The binder covers a patch where a helix, the loop that follows it and the edge of a β-sheet lie side by side on the target, a nuclear transport factor 2 family protein from Mucilaginibacter sp. 21P. The binder is a nanobody, numbered here sequentially along its chain. Nothing has been tested at the bench, so all structures and effects on binding are a model's predictions.

Target sequence: MEYNTGTTSTKEVIKDFYNALASRNTKMIAGIFATNIDWLIPGDQALAPWLGYRSTPEEVKDFFDMLLDNIESKAFEIEHLITDGDFGVVTGKFVSTMLATGKDYSSPFSAHFRIEDGLIVYYRFLEDSYALVKALTPDQQ

Starting nanobody: QVQLVESGGGLVQPGRSLRLSCAASGYILSGQVVAWYRQAPGKQRELVASILSGSLTNYADSVKGRFTISRDNGKNTVYLQMNSLKPEDTAVYYCNVGLGTYWGQGTQVTVSS

Folding the sequences together gives this model.
């Protein structure tokens, strides 16, 4: 039997997160996170203001609200979900349209989670930041 | 353009089965996160079942053991097999891809005597 203490397992919390993403209910998404969160998505915050550090469910909700206002997800594929105790990693790939430029952005990704008491306390999202900058930069004339 | 067309809904008696289909055109379902949601009148749309990766699936507690989601990549179609239907399952059922970007128009399921 896999890890099961009678609480929501690491794998189940991560599955809930992606199902909440698919619902686009940003309040529901933020509710999966703990009150104090170690969150980072690295990259150029001047071009992509949704990047950087966040610490609370309200800030997490703001991230997803901003993301939905700035991108259109065209494709999203999960390749692996791997867990070890309270830690999990999802790998995959996606294609998004940057609404500001109309350009498509294609990237592999890894998302990293730590779960405590059925809530996400740690989150990292790693992507091709160079491709993101290119997609957010208008074509030269 | 992306189109998702749900079918297989209808009126059935409690305890019976239905199989819903979601056929995609302009979007290749293989490898993608796909989900079934439902919405009853006056209620919020809720997750029923999803395929996240390969055989990695998720189900709402209210349907576990009764419903099965599956994918036929050769037909570019996702199915929801719905067994032991209850009046509480009455809703419009929608399929979803692209993390909420693309939704079908829905198919009505009504479970009543």
């Amino acid at each position: 039997m896999e890890y099961n203490t009678g609480t929501t397992s690491t794998k189940e919390v991560i599955k809930d997160f992606y199902n909440a993403l698919a619902s686009r209910n940003t309040k529901m998404i933020a509710g999966i996170f703990a009150t104090n969160i170690d969150w980072l998505i690295p990259g150029d915050q001047a071009l992509a203001p949704w990047l950087g550090y966040r610490s609370t469910p309200e800030e997490v909700k703001d991230f997803f609200d901003m993301l939905l206002d700035n991108i259109e997800s065209k494709a999203f594929e999960i390749e692996h979900l791997i867990t070890d105790g309270d830690f999990g990693v999802v790998t995959g790939k996606f294609v998004s349209t940057m609404l500001a430029t109309g350009k498509d952005y294609s990237s592999p990704f890894s998302a990293h989670f730590r779960i405590e008491d059925g809530l996400i306390v740690y989150y990292r999202f790693l992507e091709d930041s160079y491709a993101l900058v290119k997609a957010l930069t208008p074509d030269q004339q | 353009q992306v189109q998702l067309v749900e079918s297989g809904g209808g009126l059935v008696q409690p305890g019976r089965s239905l199989r819903l289909s979601c056929a995609a055109s302009g979007y290749i379902l293989s490898g993608q996160v796909v989900a079934w949601y439902r919405q009853a009148p006056g209620k919020q749309r809720e997750l029923v079942a999803s395929i996240l990766s390969g055989s990695l699936t998720n189900y709402a507690d209210s349907v576990k053991g009764r419903f099965t989601i599956s994918r036929d990549n050769g037909k570019n179609t996702v199915y929801l097999q719905m067994n032991s239907l209850k009046p509480e399952d009455t809703a419009v059922y929608y399929c979803n891809v692209g993390l909420g970007t693309y939704w079908g128009q829905g198919t009505q399921v009504t479970v009543s005597s």

The target's helix presents Lys15, Tyr18, Asn19, Leu21 and Ala22, its loop presents Arg24, and the sheet contributes residues from Ser73 to Leu81. The nanobody's first binding loop, CDR1, lies along the strand around target Phe76. CDR2 covers target Lys15, Asn19 and Ile78, and CDR3 reaches between target Ala22, Arg24 and Ser73. Each mutant is compared with the parent sequence, meaning the best design so far. Mutations are always in the nanobody.

The first mutant combines Gln32→Leu and Val33→Asp in CDR1, and predicted affinity falls sharply. In the parent, Gln32 rests on target Ala75 and hydrogen-bonds to the Phe76 backbone, while Val33 pairs backbones with Phe76 and lies against Phe76 and Ile78. The mutant cannot be placed reliably. A carboxylate beside those hydrophobic side chains is a plausible cause, though neither mutation is tested alone.

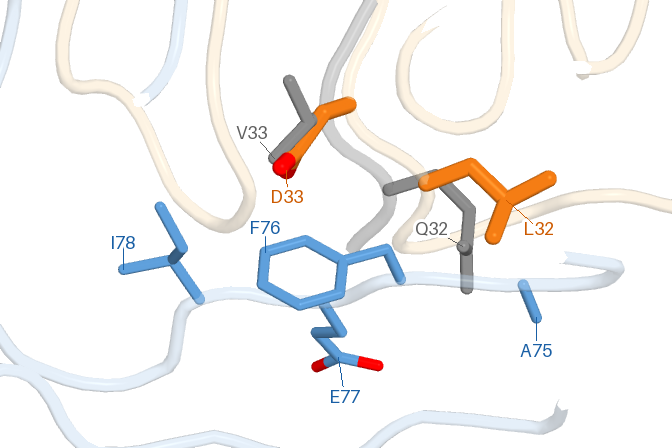
Gln32→Leu and Val33→Asp laid onto the parent's pose near target Ala75, Phe76 and Ile78, with old side chains gray, new ones orange and target residues blue. Each close-up shows one of several predicted models, with close polar atoms joined by dashes; only those that persist from model to model count as bonds in the text.

Leu52→Ile in CDR2 with Leu99→Phe in CDR3 is expected to hurt badly. Leu52 normally leans on target Lys15, and Leu99 sits against target Ala22 and Phe76, its backbone bonded to Arg24. No dependable pose emerges. Both replacements stay hydrophobic, so the difficulty may be shape: isoleucine branches closer to the backbone, and phenylalanine brings a rigid ring.

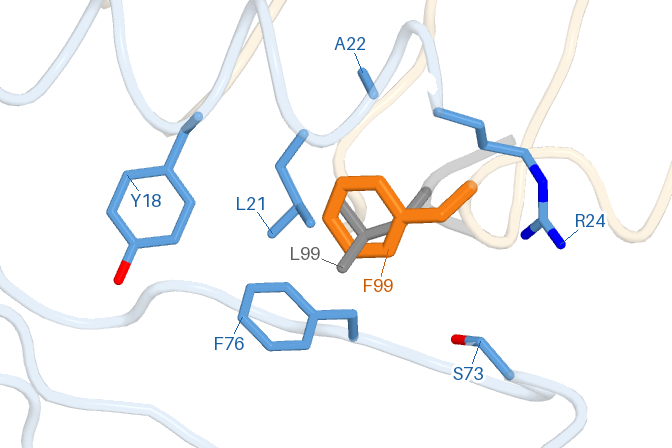
Leu99→Phe among target Tyr18, Leu21, Ala22 and Phe76.

With Gly31→Lys, Leu56→Phe and Tyr102→His, one in each CDR, predicted affinity is much lower. The parent's Leu56 contacts target Lys15 and Leu81, whereas Gly31 and Tyr102 only graze the strand. Glycine may leave room that lysine would fill, but without a trustworthy pose the loss cannot be assigned.

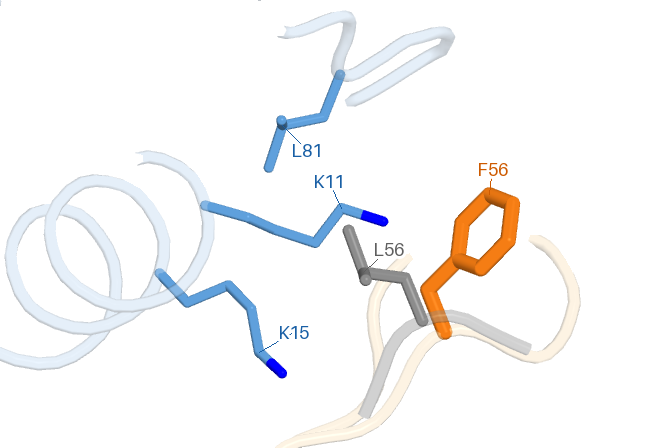
Leu56→Phe laid onto the parent's pose beside target Lys11, Lys15 and Leu81.

The mutant carrying Leu56→Ile and Gly98→Val is far inferior by the score. Ile56 touches target Lys15 and Leu81 just as leucine does. Val98 keeps the glycine's backbone hydrogen bond to target Ser73 and adds packing against Leu21 and Phe76. These contacts do not explain the loss, and they show that extra hydrophobic contact need not improve a design.

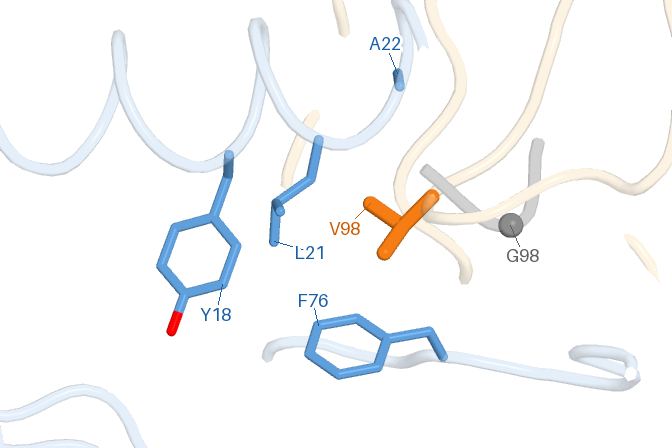
Gly98→Val near target Tyr18, Leu21, Ala22 and Phe76, with the parent laid onto the mutant's pose.

Predicted affinity falls when Gly100→Asp and Tyr102→Lys enter CDR3. Lys102 forms a salt bridge with target Glu72, which tyrosine only brushes, and nanobody Asn96 gains a hydrogen bond to Arg24. Asp100 keeps the backbone bond to target Arg24, but loses glycine's backbone pairing with Ala22 and brings its negative charge close to Glu72. Neighboring Thr101 also gives up its hydrogen bonds to target Arg24 and Ser73 and its packing on Glu72. Repulsion and lost bonds probably outweigh the gains.

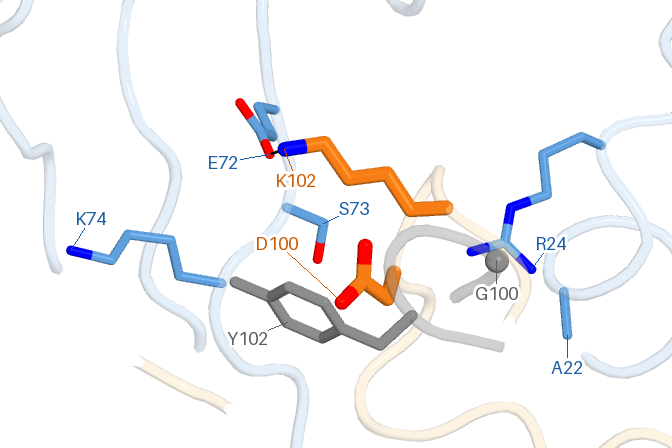
Gly100→Asp and Tyr102→Lys near target Ala22, Arg24 and Glu72.

At the same positions, Gly100→Glu and Tyr102→Trp are expected to hurt a great deal. The model finds no convincing arrangement to replace the parent's, in which Gly100 bonds to target Ala22 and Arg24. Both acidic replacements have now fared poorly, suggesting that this turn suits glycine better, although position 102 changes each time too.

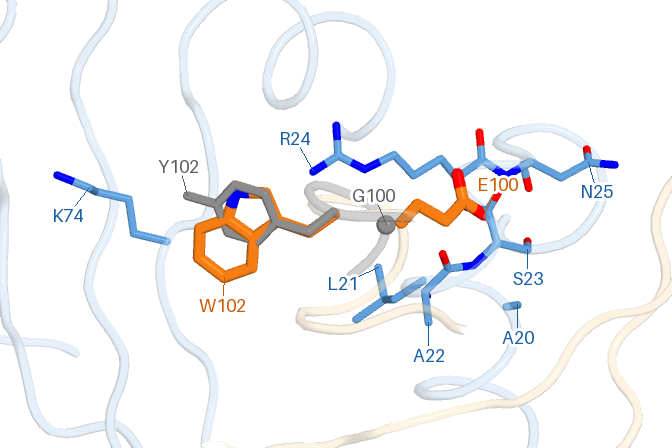
Gly100→Glu and Tyr102→Trp laid onto the parent's pose near target Ala22, Arg24 and Lys74.

Tyr27→His in CDR1 together with Leu99→Glu makes predicted affinity much lower. Tyr27 only skims the target strand from Lys74 to Phe76, while Leu99 is lodged against Ala22 and Phe76. The mutant's placement is uncertain, but burying a charge in that nonpolar spot would be costly and is the likelier explanation.

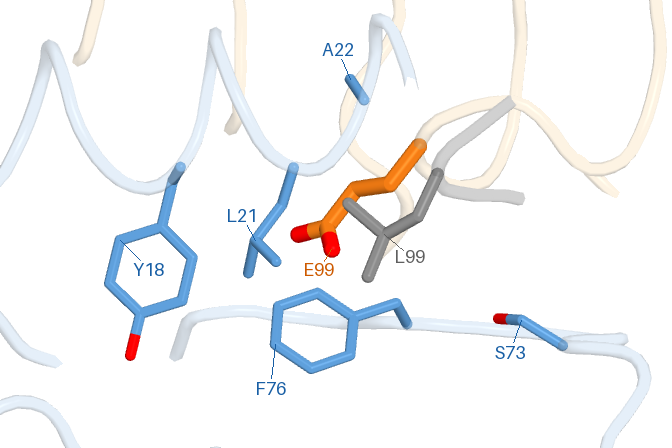
Leu99→Glu laid onto the parent's pose among target Tyr18, Leu21, Ala22 and Phe76.

Pairing Gln32→Tyr with Leu99→Phe gives a mutant that is greatly inferior by the score. The original residues meet target Phe76 through its backbone and by packing, respectively, and the aromatic pair yields no reliable complex. Either ring could be too bulky for its place.

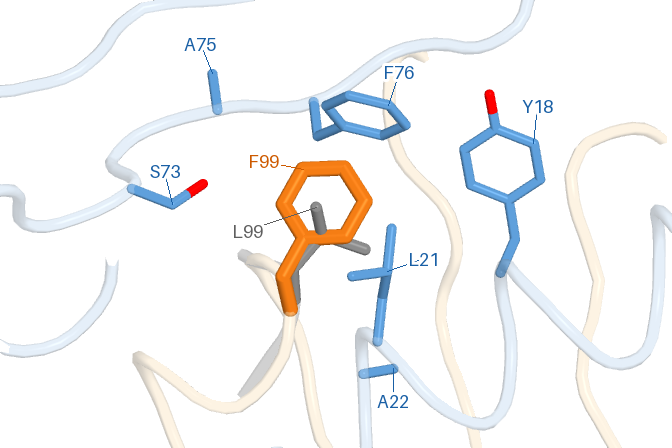
Leu99→Phe laid onto the parent's pose near target Tyr18, Ala22, Ala75 and Phe76.

For Gly31→Arg with Ser50→Tyr, predicted affinity drops steeply. In the parent, Gly31 lies lightly against the target strand and Ser50 of CDR2 hydrogen-bonds to target Asn19. Tyrosine also has a hydroxyl, but holds it much farther out. No pose is well supported, perhaps because large side chains at these small positions keep the surfaces apart.

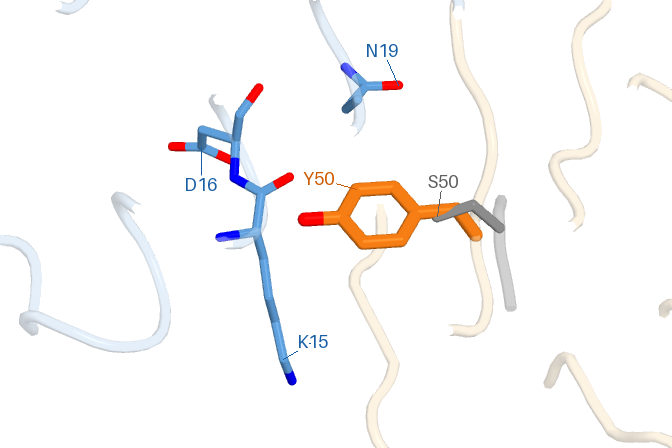
Ser50→Tyr beside target Lys15, Asp16 and Asn19.

Ser50→Leu, Ser53→Val and Asn58→Leu make CDR2 more hydrophobic, and the combination is expected to hurt severely. The parent's serines hydrogen-bond to target Asn19 and the Ile78 backbone, and Asn58 rests on Lys15. The model cannot settle on a binding mode. Nonpolar side chains cannot supply those hydrogen bonds, which may leave target polar groups covered but unpaired.

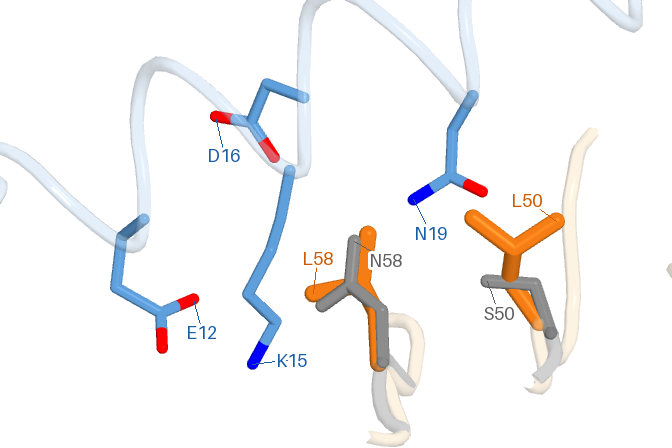
Asn58→Leu and Ser50→Leu laid onto the parent's pose near target Glu12, Lys15 and Asn19.

Predicted affinity is far lower with Leu99→Phe, Thr101→Ile and Tyr102→Ile in CDR3, and the pose is again unresolved. Isoleucine lacks the hydroxyl of Thr101, a residue that hydrogen-bonds to target Arg24 and the Ser73 backbone. Phe99 has now appeared in three poor mutants, which makes it suspect, though it always has company.

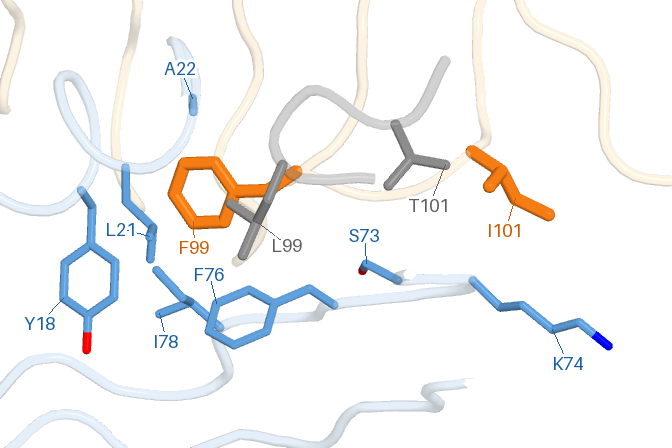
Leu99→Phe and Thr101→Ile near target Tyr18, Ala22, Ser73 and Phe76.

Ile28→Thr in CDR1 and Gly54→Ala in CDR2 leave the design far inferior by the score. Neither original residue touches the target consistently, yet the mutant has no credible pose. Contacts offer no explanation here; an effect on loop shape is possible.

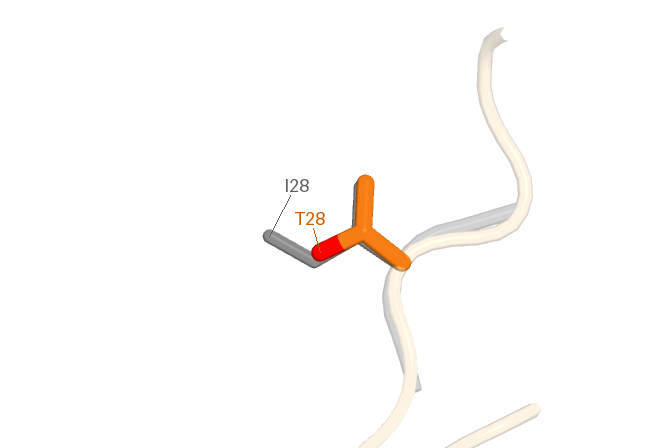
Ile28→Thr laid onto the parent's pose, with no target residue near enough to draw.

With Val33→Pro, Leu56→Ile and Gly98→Asn, predicted affinity rises. Pro33 has no amide hydrogen, and it gives up valine's backbone pairing and packing, only brushing target Phe76. Ile56 still contacts target Lys15 and Leu81. Asn98 hydrogen-bonds to target Ser73 through its side chain, where glycine used its backbone. Nanobody Leu99 gains packing on target Tyr18, while Tyr37 loses Ser23 and Thr101 loses Glu72.

Since Ile56 also accompanied Val98, the contrast with that mutant lies at positions 33 and 98. A polar amide may suit the strand edge, and proline may stiffen CDR1, but their effects cannot be separated. This mutant becomes the parent sequence.

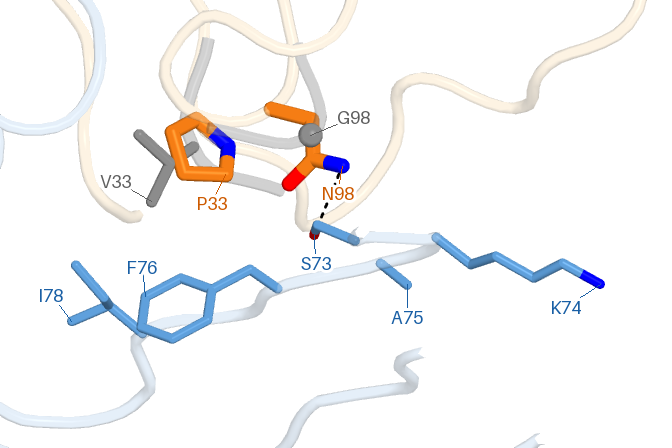
Gly98→Asn and Val33→Pro along target Ser73, Lys74, Ala75, Phe76 and Ile78.

Adding Gln32→Leu and Thr101→Ser is expected to help. Leu32 forfeits glutamine's hydrogen bond to the target Phe76 backbone but packs against Glu77 as well as Ala75. Ser101 keeps the bond to target Arg24 and recovers one to the Ser73 backbone, which Asn98 now also reaches. Leucine is evidently acceptable at 32, pointing to Asp33 in the first mutant, although the surrounding sequence has changed. Both mutations join the parent sequence.

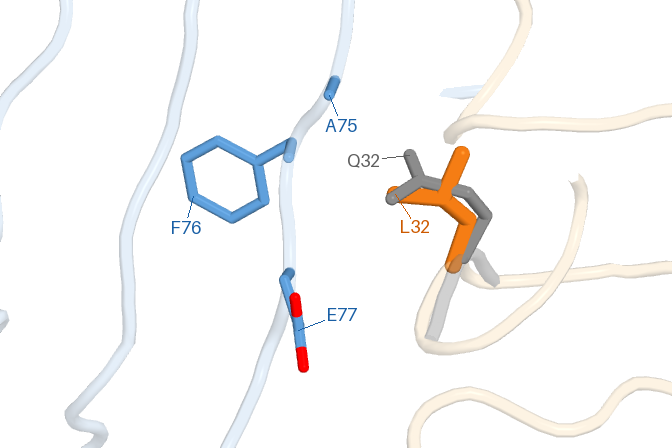
Gln32→Leu beside target Ala75, Phe76 and Glu77.

Predicted affinity is higher with Leu29→Ser in CDR1 and Asn58→Ala in CDR2. Leu29 has no lasting target contact, whereas serine hydrogen-bonds to target Glu77. Ala58 retains only a light touch on target Lys15 and Asn19, in place of asparagine's packing on Lys15. Nanobody Asn98 and Tyr102 gain bonds to the target Lys74 backbone as Tyr27 loses its own. The added polar pairing may account for the gain, and both mutations are carried forward.

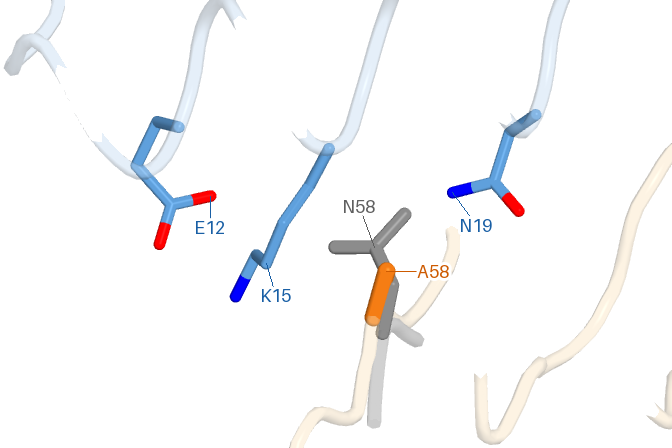
Asn58→Ala near target Glu12, Lys15 and Asn19.

Introducing Leu32→Tyr, Ser53→Met and Ser101→His makes predicted affinity fall a long way. In the parent, Leu32 lies on target Ala75 and Glu77, Ser53 bonds to the Ile78 backbone, and Ser101 bonds to Arg24 and Ser73. All three replacements are larger, and no firm pose results. Crowding and the loss of well-placed hydroxyls are reasonable guesses. The parent sequence stays.

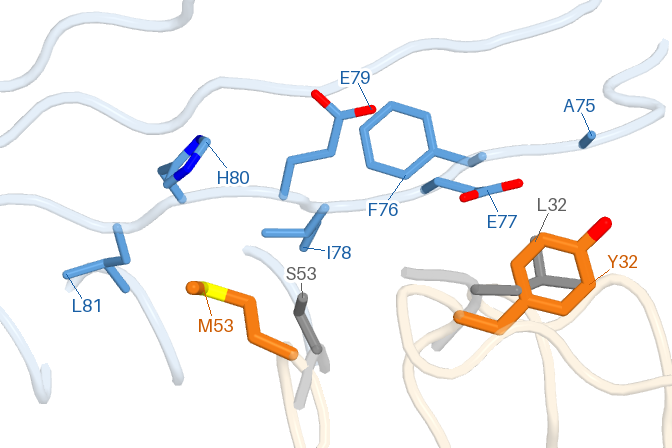
Ser53→Met and Leu32→Tyr along the target strand from Ala75 to Leu81.

The best design overall therefore carries Leu29→Ser, Gln32→Leu, Val33→Pro, Leu56→Ile, Asn58→Ala, Gly98→Asn and Thr101→Ser. It is far superior to the starting nanobody by the score, and its interface is modelled with confidence.

Final nanobody: QVQLVESGGGLVQPGRSLRLSCAASGYISSGLPVAWYRQAPGKQRELVASILSGSITAYADSVKGRFTISRDNGKNTVYLQMNSLKPEDTAVYYCNVNLGSYWGQGTQVTVSS

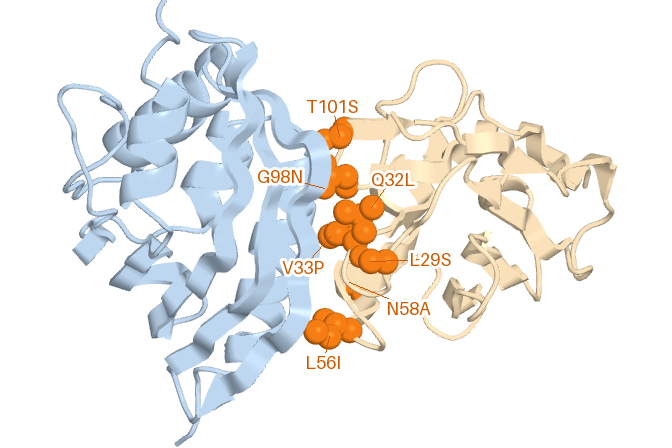
The final complex, with the target pale blue, the nanobody pale orange and side chains that differ from the start as orange spheres.

Along the target's strand, the predictions favor compact polar side chains that can pair with exposed backbone. Nanobody Asn98 bonds to the backbone of target Ser73, Lys74 and Phe76, Ser53 to that of Ile78, and Ser101 to that of Ser73 and to Arg24. Nanobody Gly31 pairs backbones with target Ile78, and Tyr102 bonds to the Lys74 backbone. Small hydroxyls also suit positions 29 and 50, opposite target Glu77 and Asn19.

For packing, the predictions favor medium-sized aliphatic residues: Leu99 against target Tyr18 and Phe76, Leu32 against Ala75 and Glu77, Leu52 against Lys15 and Tyr18, and Ile56 against Lys15 and Leu81. Framework Tyr37 and Leu47 cover the helix at target Ala22 and Asn19.

The changes to avoid are inferred from combined mutations, so each is provisional. The predictions disfavor aromatic rings at nanobody positions 32, 50, 56 and 99, acidic side chains at 33, 99 and 100, long basic ones at 31, valine at 98, and bulkier replacements for the hydroxyl-bearing residues at 50, 53 and 101.